Side-chain replacements in a nanobody against a carboxypeptidase regulatory-like domain

The target was a carboxypeptidase regulatory-like domain-containing protein from Planctomycetota: MWPVVLCGLLLAAMSGCGQAPAGDAPDGKLVSVKGQALFLDKPIPKATVTFHPLAVADNKAKTPFAVVKEDGTFLLTTYRPEDGAPAGEYSVTVSWFKPAKGTSADDGIGEELLPAKYQRPESSGLKVTVKADSSEAVVLKLTR

The starting nanobody, numbered sequentially along its chain: EVQLVESGGGLVQAGGSLRLSCVASGITIGFNMMAWYRQPPGNERDWVATIAGINTNYADSVKGRFTVSRDNAKNTLYLQMNSLEPEDTATYYCWDDFNKIWGQGTLVTVSS

This is the structural model for those sequences.
């Protein structure tokens, strides 16, 4: 009995998106980074997680990001979807917008559902180290 | 019944501009992680740009010339392409990473 879910994940991985490393990661090797984001111990699906490099040498530094899945897990993206992040130290921000109803067509941005401190690198209190040789799972437990 | 349909491709002279559209049906794109890819004739599909929430990233070859955006009311992803070069000639595809689906592609030809 082959799990169809695993075949679906393999098909996504084999669709050519992010599977063949290409030369558009100029600053070095990307490390696969998976994590989980929770607010008050519950998943925050569709929240955006952003990793702000602490050691910025110049304006070429990229800001890895992810969209939280339904089960609260996420995989970081720097260039291609879910291709990981450079090794380094990061301050993490999280935004979780309520879908706006009846608002402008442009961005569809609604109300922020998380405490304001989580949207600024200097106030979030969320720090993560991405190691070059391996990446431990990142757990972001957000509170009031 | 879930699909992404690209449009807006065509023939354009070098230095010109085009705006590609990717209309989603059967799903709501919302703040999904989505991307544009392109496949030059006789080559593999290359990454162009990614958008997730308000975050965007671009391939170095298009940075400063291309802009990815979306209009959630129209359930549409856009790629604004300026200062086009012959090397930008390709079939352009949109990708919804949340639902793991590709569009059908739209051909862009840039003549010198």
């Amino acid at each position: 009995m082959w799990p169809v879910v695993l075949c679906g994940l393999l098909l996504a991985a084999m669709s050519g998106c992010g599977q063949a490393p290409a030369g558009d990661a100029p600053d070095g090797k990307l490390v696969s980074v998976k994590g989980q984001a929770l607010f008050l111990d519950k998943p925050i699906p569709k929240a955006t997680v952003t990793f702000h490099p602490l050691a910025v040498a110049d304006n070429k530094a990229k800001t890895p990001f992810a969209v939280v899945k339904e089960d609260g897990t996420f995989l970081l993206t720097t260039y291609r979807p879910e291709d990981g992040a450079p090794a380094g130290e990061y301050s993490v921000t999280v935004s979780w917008f309520k879908p706006a109803k009846g608002t402008s067509a442009d961005d569809g941005i609604g109300e922020e559902l998380l405490p304001a401190k989580y949207q600024r690198p200097e106030s979030s209190g969320l720090k993560v180290t991405v190691k070059a040789d391996s990446s431990e799972a990142v757990v972001l437990k957000l509170t009031r | 019944e879930v699909q992404l349909v690209e449009s807006g491709g065509g023939l354009v002279q070098a230095g010109g501009s085009l705006r590609l559209s990717c209309v989603a049906s059967g799903i709501t794109i919302g703040f999904n992680m989505m991307a544009w890819y392109r496949q030059p004739p006789g080559n593999e599909r290359d990454w162009v740009a990614t958008i997730a929430g308000i975050n965007t990233n671009y391939a170095d070859s298009v940075k400063g010339r291309f802009t990815v955006s979306r209009d959630n009311a129209k359930n549409t992803l856009y790629l604004q392409m300026n200062s086009l070069e012959p090397e930008d000639t390709a079939t352009y595809y949109c990708w919804d990473d949340f639902n793991k689906i590709w569009g059908q592609g739209t051909l862009v030809t840039v003549s010198s």

All structures and binding effects described here were predicted by computer, and none was measured.

1. T28D, in the binder's CDR1, was predicted to be beneficial. The starting nanobody had no reliable modelled pose, whereas this variant settled into one, with D28 just brushing the target's K46. A negative charge near that lysine may have helped, although so faint a contact explained little. This variant became the template for further replacements.

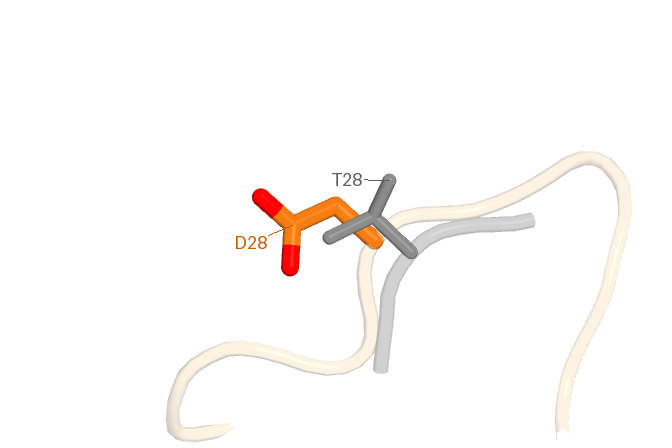
T28D, with the old side chain gray and the new one orange; target residues are blue in the close-ups, but none is near enough to appear here. Dashes in these pictures mark polar contacts in a single prediction; a bond that most other predictions lack is treated as absent in the text.

2. M33Q+A52V+N57L was predicted to be strongly deleterious. In the template, M33 of CDR1 lay against the target's F65, A66, V67, T77 and P81. In CDR2, A52 touched the target's F65, and N57 hydrogen-bonded to the backbone of its T78. The variant could not be placed with confidence. A polar glutamine on a largely nonpolar patch or a branched valine in a tight space might have been responsible, but the effects could not be separated.

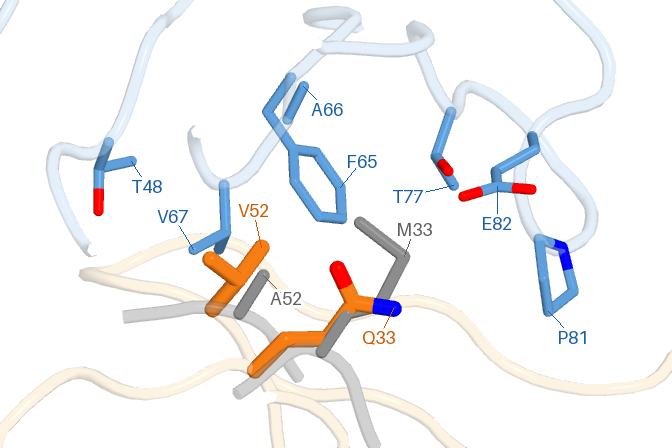
M33Q+A52V, shown with target residues including F65, V67, T77 and P81.

3. With N55G in CDR2, the modelled interaction got much weaker. N55 had rested against the target's F65, and with glycine no dependable pose remained. Removing the side chain probably uncovered part of the aromatic ring and may also have loosened the loop.

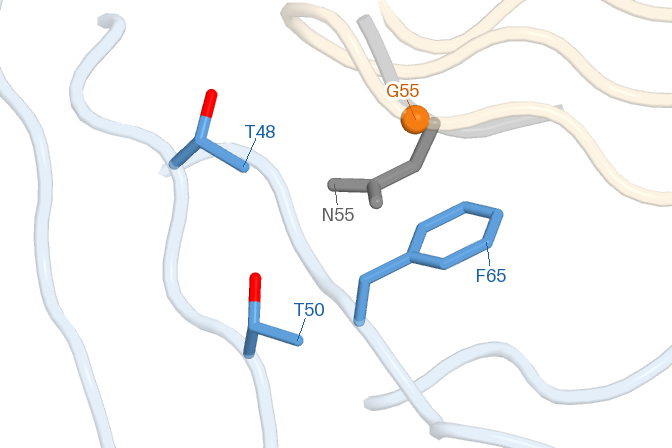
N55G beside the target's T48, T50 and F65.

4. The D28F variant was expected to be a weaker binder. The aspartate's light touch on the target's K46 gave way to an uncertain pose. Phenylalanine offered more surface but no charge, which suggested that charge mattered more than bulk here.

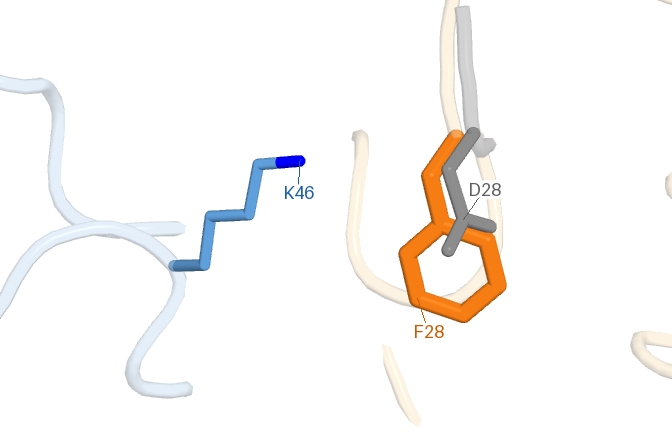
D28F near the target's K46, with the variant laid onto the template's pose.

5. F31W, in CDR1, was predicted to be highly damaging. F31 had nestled against the target's F97, P99 and A105, but the tryptophan variant found no convincing placement. Both side chains are aromatic, so the larger ring system may simply have been too big for this nonpolar site.

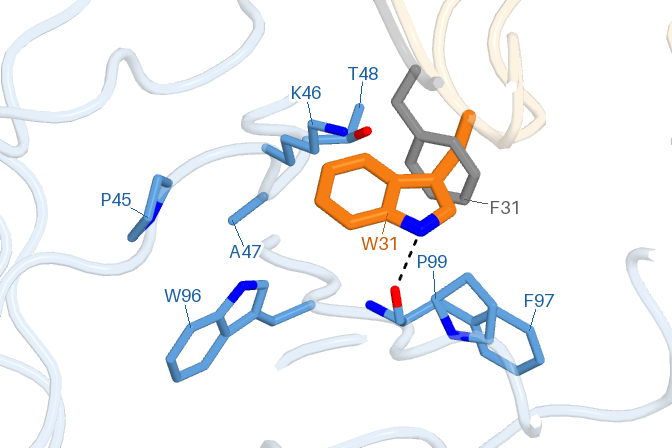
F31W among target residues including K46, W96, F97 and P99.

6. For T50Y+N55S+F98E, the modelled interaction became far weaker, and the pose was no longer trustworthy. In the template's CDR2, T50 and N55 both touched the target's F65, and T50 also hydrogen-bonded to the backbone of its Y79. F98, in CDR3, leaned on the target's K46 and E70. Crowding by tyrosine, lost contact with serine and a new negative charge beside the target's E70 were all plausible causes.

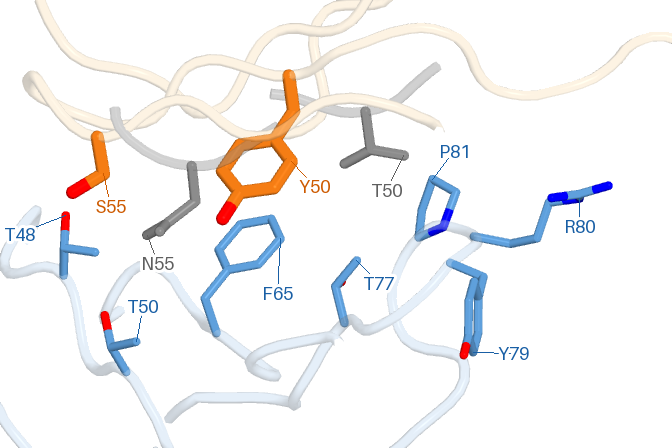
T50Y+N55S, with target residues including F65, T77, Y79 and P81.

7. F31D+N57D+W95F was predicted to be deleterious. The binder's F31 had contacted the target's F97, P99 and A105, its N57 had bonded to the T78 backbone, and W95 of CDR3 had lain against P81. No reliable pose survived. Putting a carboxylate into the nonpolar site around position 31 looked costly, though either of the other replacements could have contributed.

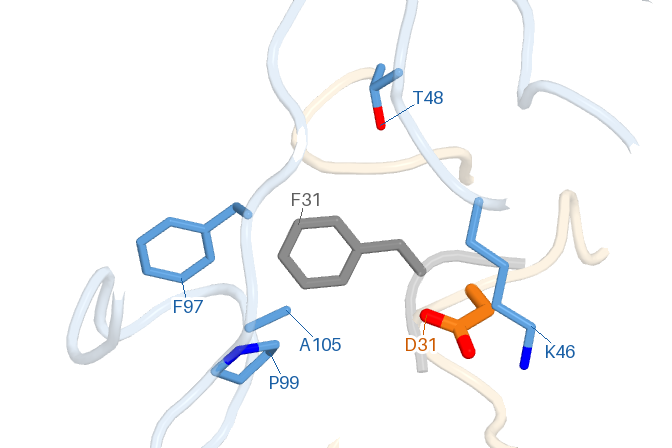
F31D laid onto the template's pose, near target residues including F97, P99 and A105.

8. D28L was expected to give a weaker binder. The aspartate had only grazed the target's K46, yet with leucine the nanobody could not be confidently positioned. Threonine, phenylalanine and leucine had now all fared worse than aspartate, consistent with a preference for negative charge near that lysine.

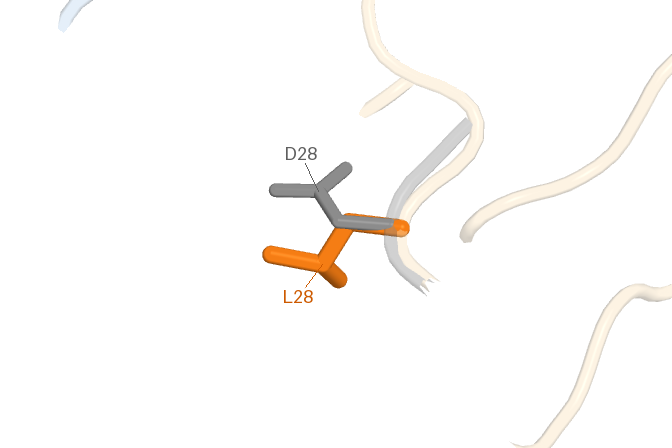
D28L laid onto the template's pose, with no target residue close enough to be drawn.

9. The modelled interaction got weaker with A52L. Alanine's methyl group had sat against the target's F65, and the leucine variant lacked a well-defined pose. Since leucine is also nonpolar, a shortage of room was the likelier problem.

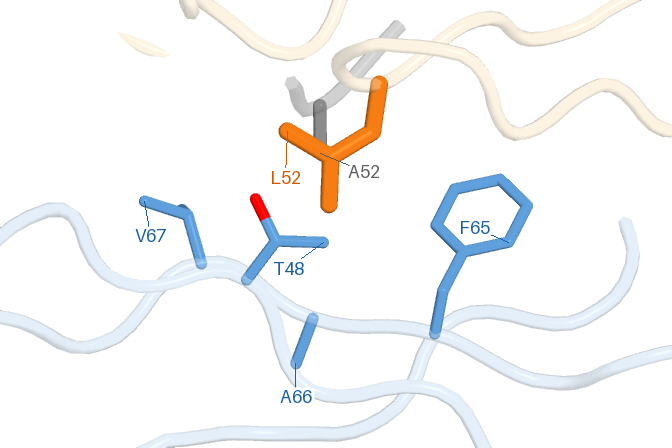
A52L facing the target's T48, F65, A66 and V67.

10. D97M, in CDR3, was predicted to be severely damaging. The binder's D97 had touched the target's P81 and E82, close to the latter's negative charge. Methionine might have relieved that repulsion, but the pose became unreliable. The template's contacts did not explain this result.

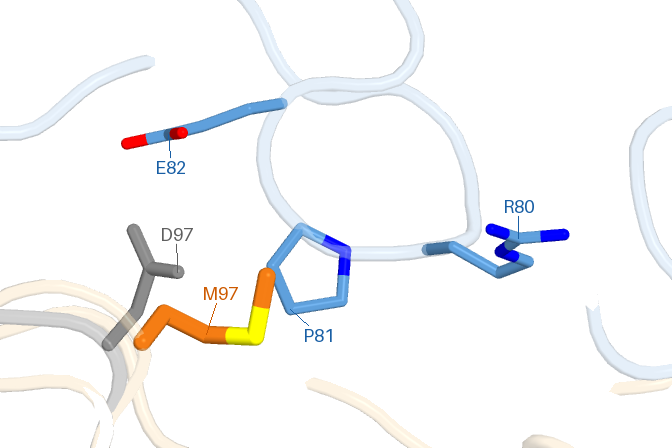
D97M laid onto the template's pose, beside the target's R80, P81 and E82.

11. G30E+F31L+N32D, all in CDR1, was predicted to be highly advantageous. G30 had made no steady contact, whereas E30 hydrogen-bonded to the backbone of the target's A100 and K101. L31 kept the old phenylalanine's contact with the target's P99, trading F97 and A105 for K46. N32 had only skimmed the target's K46 and V67, but D32 formed a salt bridge with K46.

The pose shifted, bringing the binder's F98 against the target's K69. The binder's M33 left the target's A66, and its W47 and R70 lost hydrogen bonds to the target's Y79 and S104, respectively. The salt bridge was an attractive explanation for the gain, but no replacement was tested alone. All three were carried into the new template.

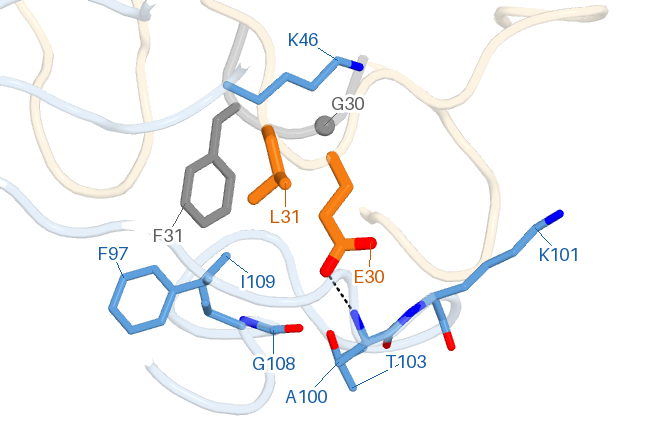
G30E+F31L, with target residues including K46, F97, A100 and K101.

12. E30M was predicted to be neutral. In a shifted pose, the glutamate's hydrogen bonds to the backbone of the target's A100 and K101 were exchanged for methionine contacts with P99 and A105. This target loop apparently accepted either polar or nonpolar company. The template kept E30.

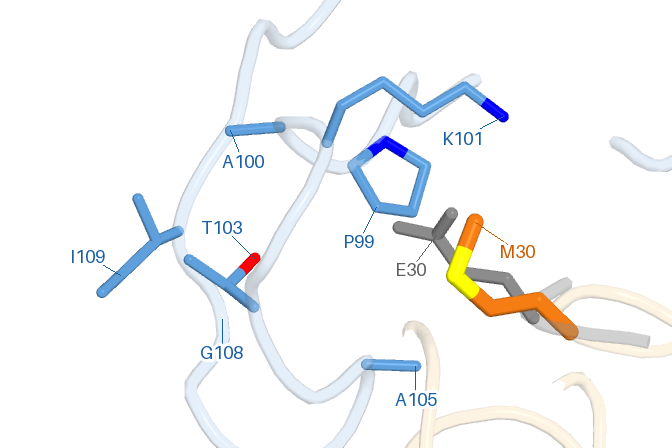
E30M along the target loop containing P99, A100, K101 and A105.

13. A52N was expected to make a much weaker binder. Alanine still touched the target's F65 in the new template, and asparagine left no credible pose. Both a larger polar residue and a larger nonpolar one had now done worse here, pointing to a space best suited to a small side chain.

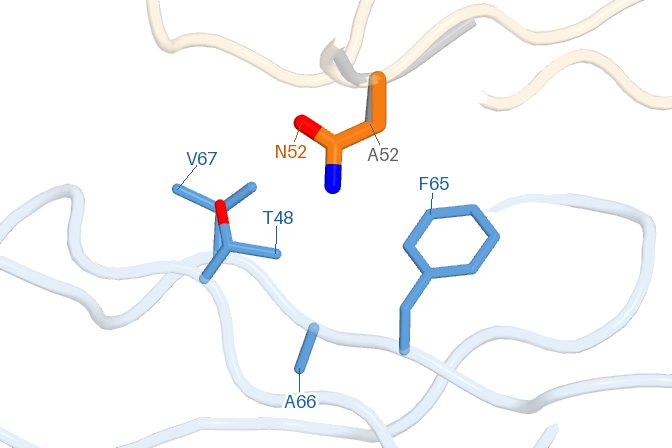
A52N laid onto the template's pose, opposite the target's T48, F65, A66 and V67.

14. With N57L alone, the modelled interaction got much stronger. N57 had hydrogen-bonded to the target's K62 and T78 backbone and touched its Y79. Leucine instead fitted against K62, F65 and T78, and this nonpolar contact seemed to be worth more than the hydrogen bonds it displaced.

As the pose moved, the binder's L31, M33 and W47 gained contacts with the target's F97, V67 and P81, respectively. M33 left the target's F65 and T77, and the binder's A35 left P81. N57L had also been part of variant 2, where its companions or the earlier template presumably masked any benefit. This time it was carried forward into the template.

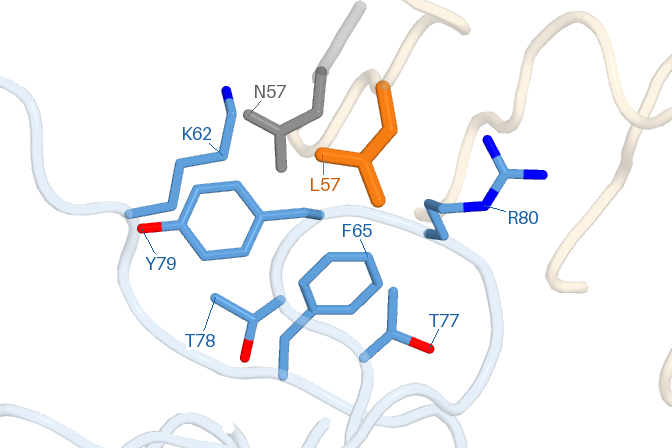
N57L, surrounded by target residues including K62, F65, T78 and Y79.

15. L57K was predicted to be strongly deleterious. Lysine still reached the target's F65 and also touched Y79, but it lost the leucine's contacts with K62 and T78. The pose shifted, undoing the gains of the binder's L31, M33 and W47, although M33 regained the target's T77, A35 regained P81, and W47 met Y79. A positive charge was probably a poor match for a site bordered by the target's K62.

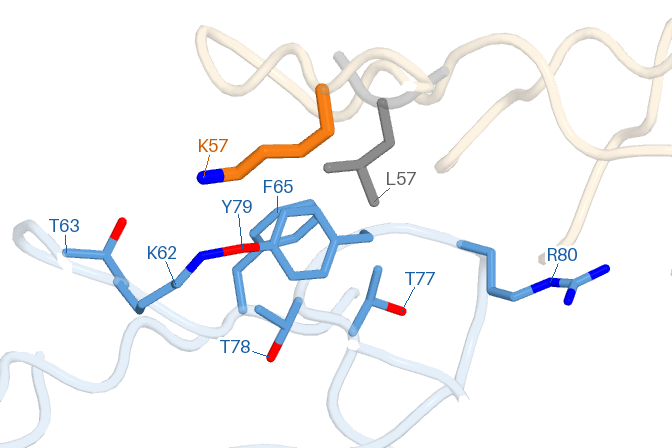
L57K, with target residues including K62, F65, T78 and Y79.

16. The D28T+D32N+L57N variant was expected to be a far weaker binder. D28 had by now formed a backbone hydrogen bond with the target's K46, which T28 only brushed. At binder position 32, the salt bridge to K46 became a hydrogen bond. N57 returned to the target's T78 backbone and Y79, giving up the leucine's nonpolar fit, and in the altered pose the binder's L31 lost the target's F97 and P99. Given variant 14, losing L57 could have accounted for much of the decline, so the cost of removing the two charges remained uncertain.

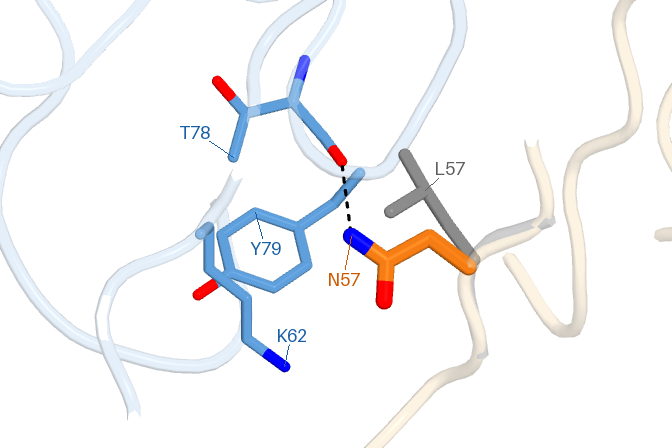
L57N near the target's K62, T78 and Y79, with the template laid onto the variant's pose.

17. E30S was predicted to be tolerated, with essentially no change. The glutamate's hydrogen bond to the target's A100 backbone was lost, and serine made only glancing contact with G108 and I109. The pose adjusted so that the binder's N72 touched the target's D107 and bonded to its backbone, perhaps compensating. The template again kept E30.

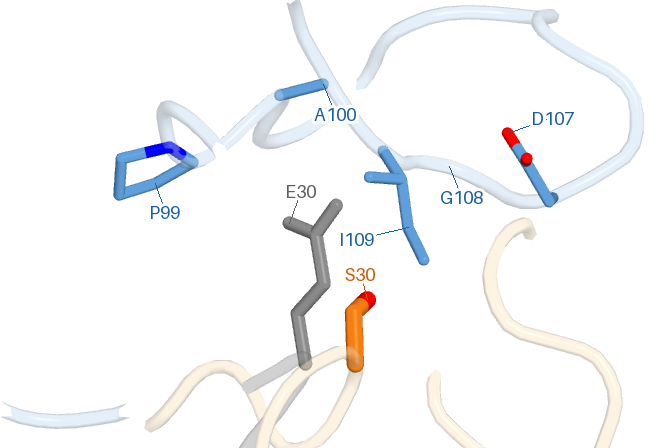
E30S, shown with the target's P99, A100, D107, G108 and I109.

The best design was variant 14, which carried T28D+G30E+F31L+N32D+N57L. It had a confidently modelled interface and was expected to be a far stronger binder than the starting nanobody.

Its sequence was: EVQLVESGGGLVQAGGSLRLSCVASGIDIELDMMAWYRQPPGNERDWVATIAGINTLYADSVKGRFTVSRDNAKNTLYLQMNSLEPEDTATYYCWDDFNKIWGQGTLVTVSS

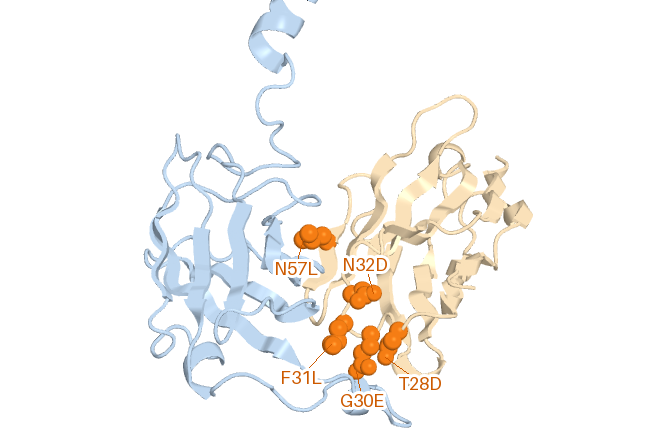
The final complex, with the target pale blue, the binder pale orange and the side chains that differ from the start as orange spheres.

Taken together, the predictions favored a binder that engaged two regions of the target. Around the target's K46, they favored aspartate at binder position 28 and a CDR1 combining a salt bridge from D32 with a modest nonpolar residue, L31, against F97 and P99. Position 30 accepted glutamate, methionine or serine about equally. Around the target's F65, they favored a small alanine at 52, asparagine over glycine at 55 and, most clearly, leucine at 57.

Aspartate was also preferred to methionine at binder position 97, and in the final model it formed a salt bridge with the target's K69. The binder's M33, W47 and F98 supplied further nonpolar contact, though none was tested alone. The predictions argued against hydrophobic replacements at 28, tryptophan at 31, larger side chains at 52, and lysine or asparagine in place of the leucine at 57.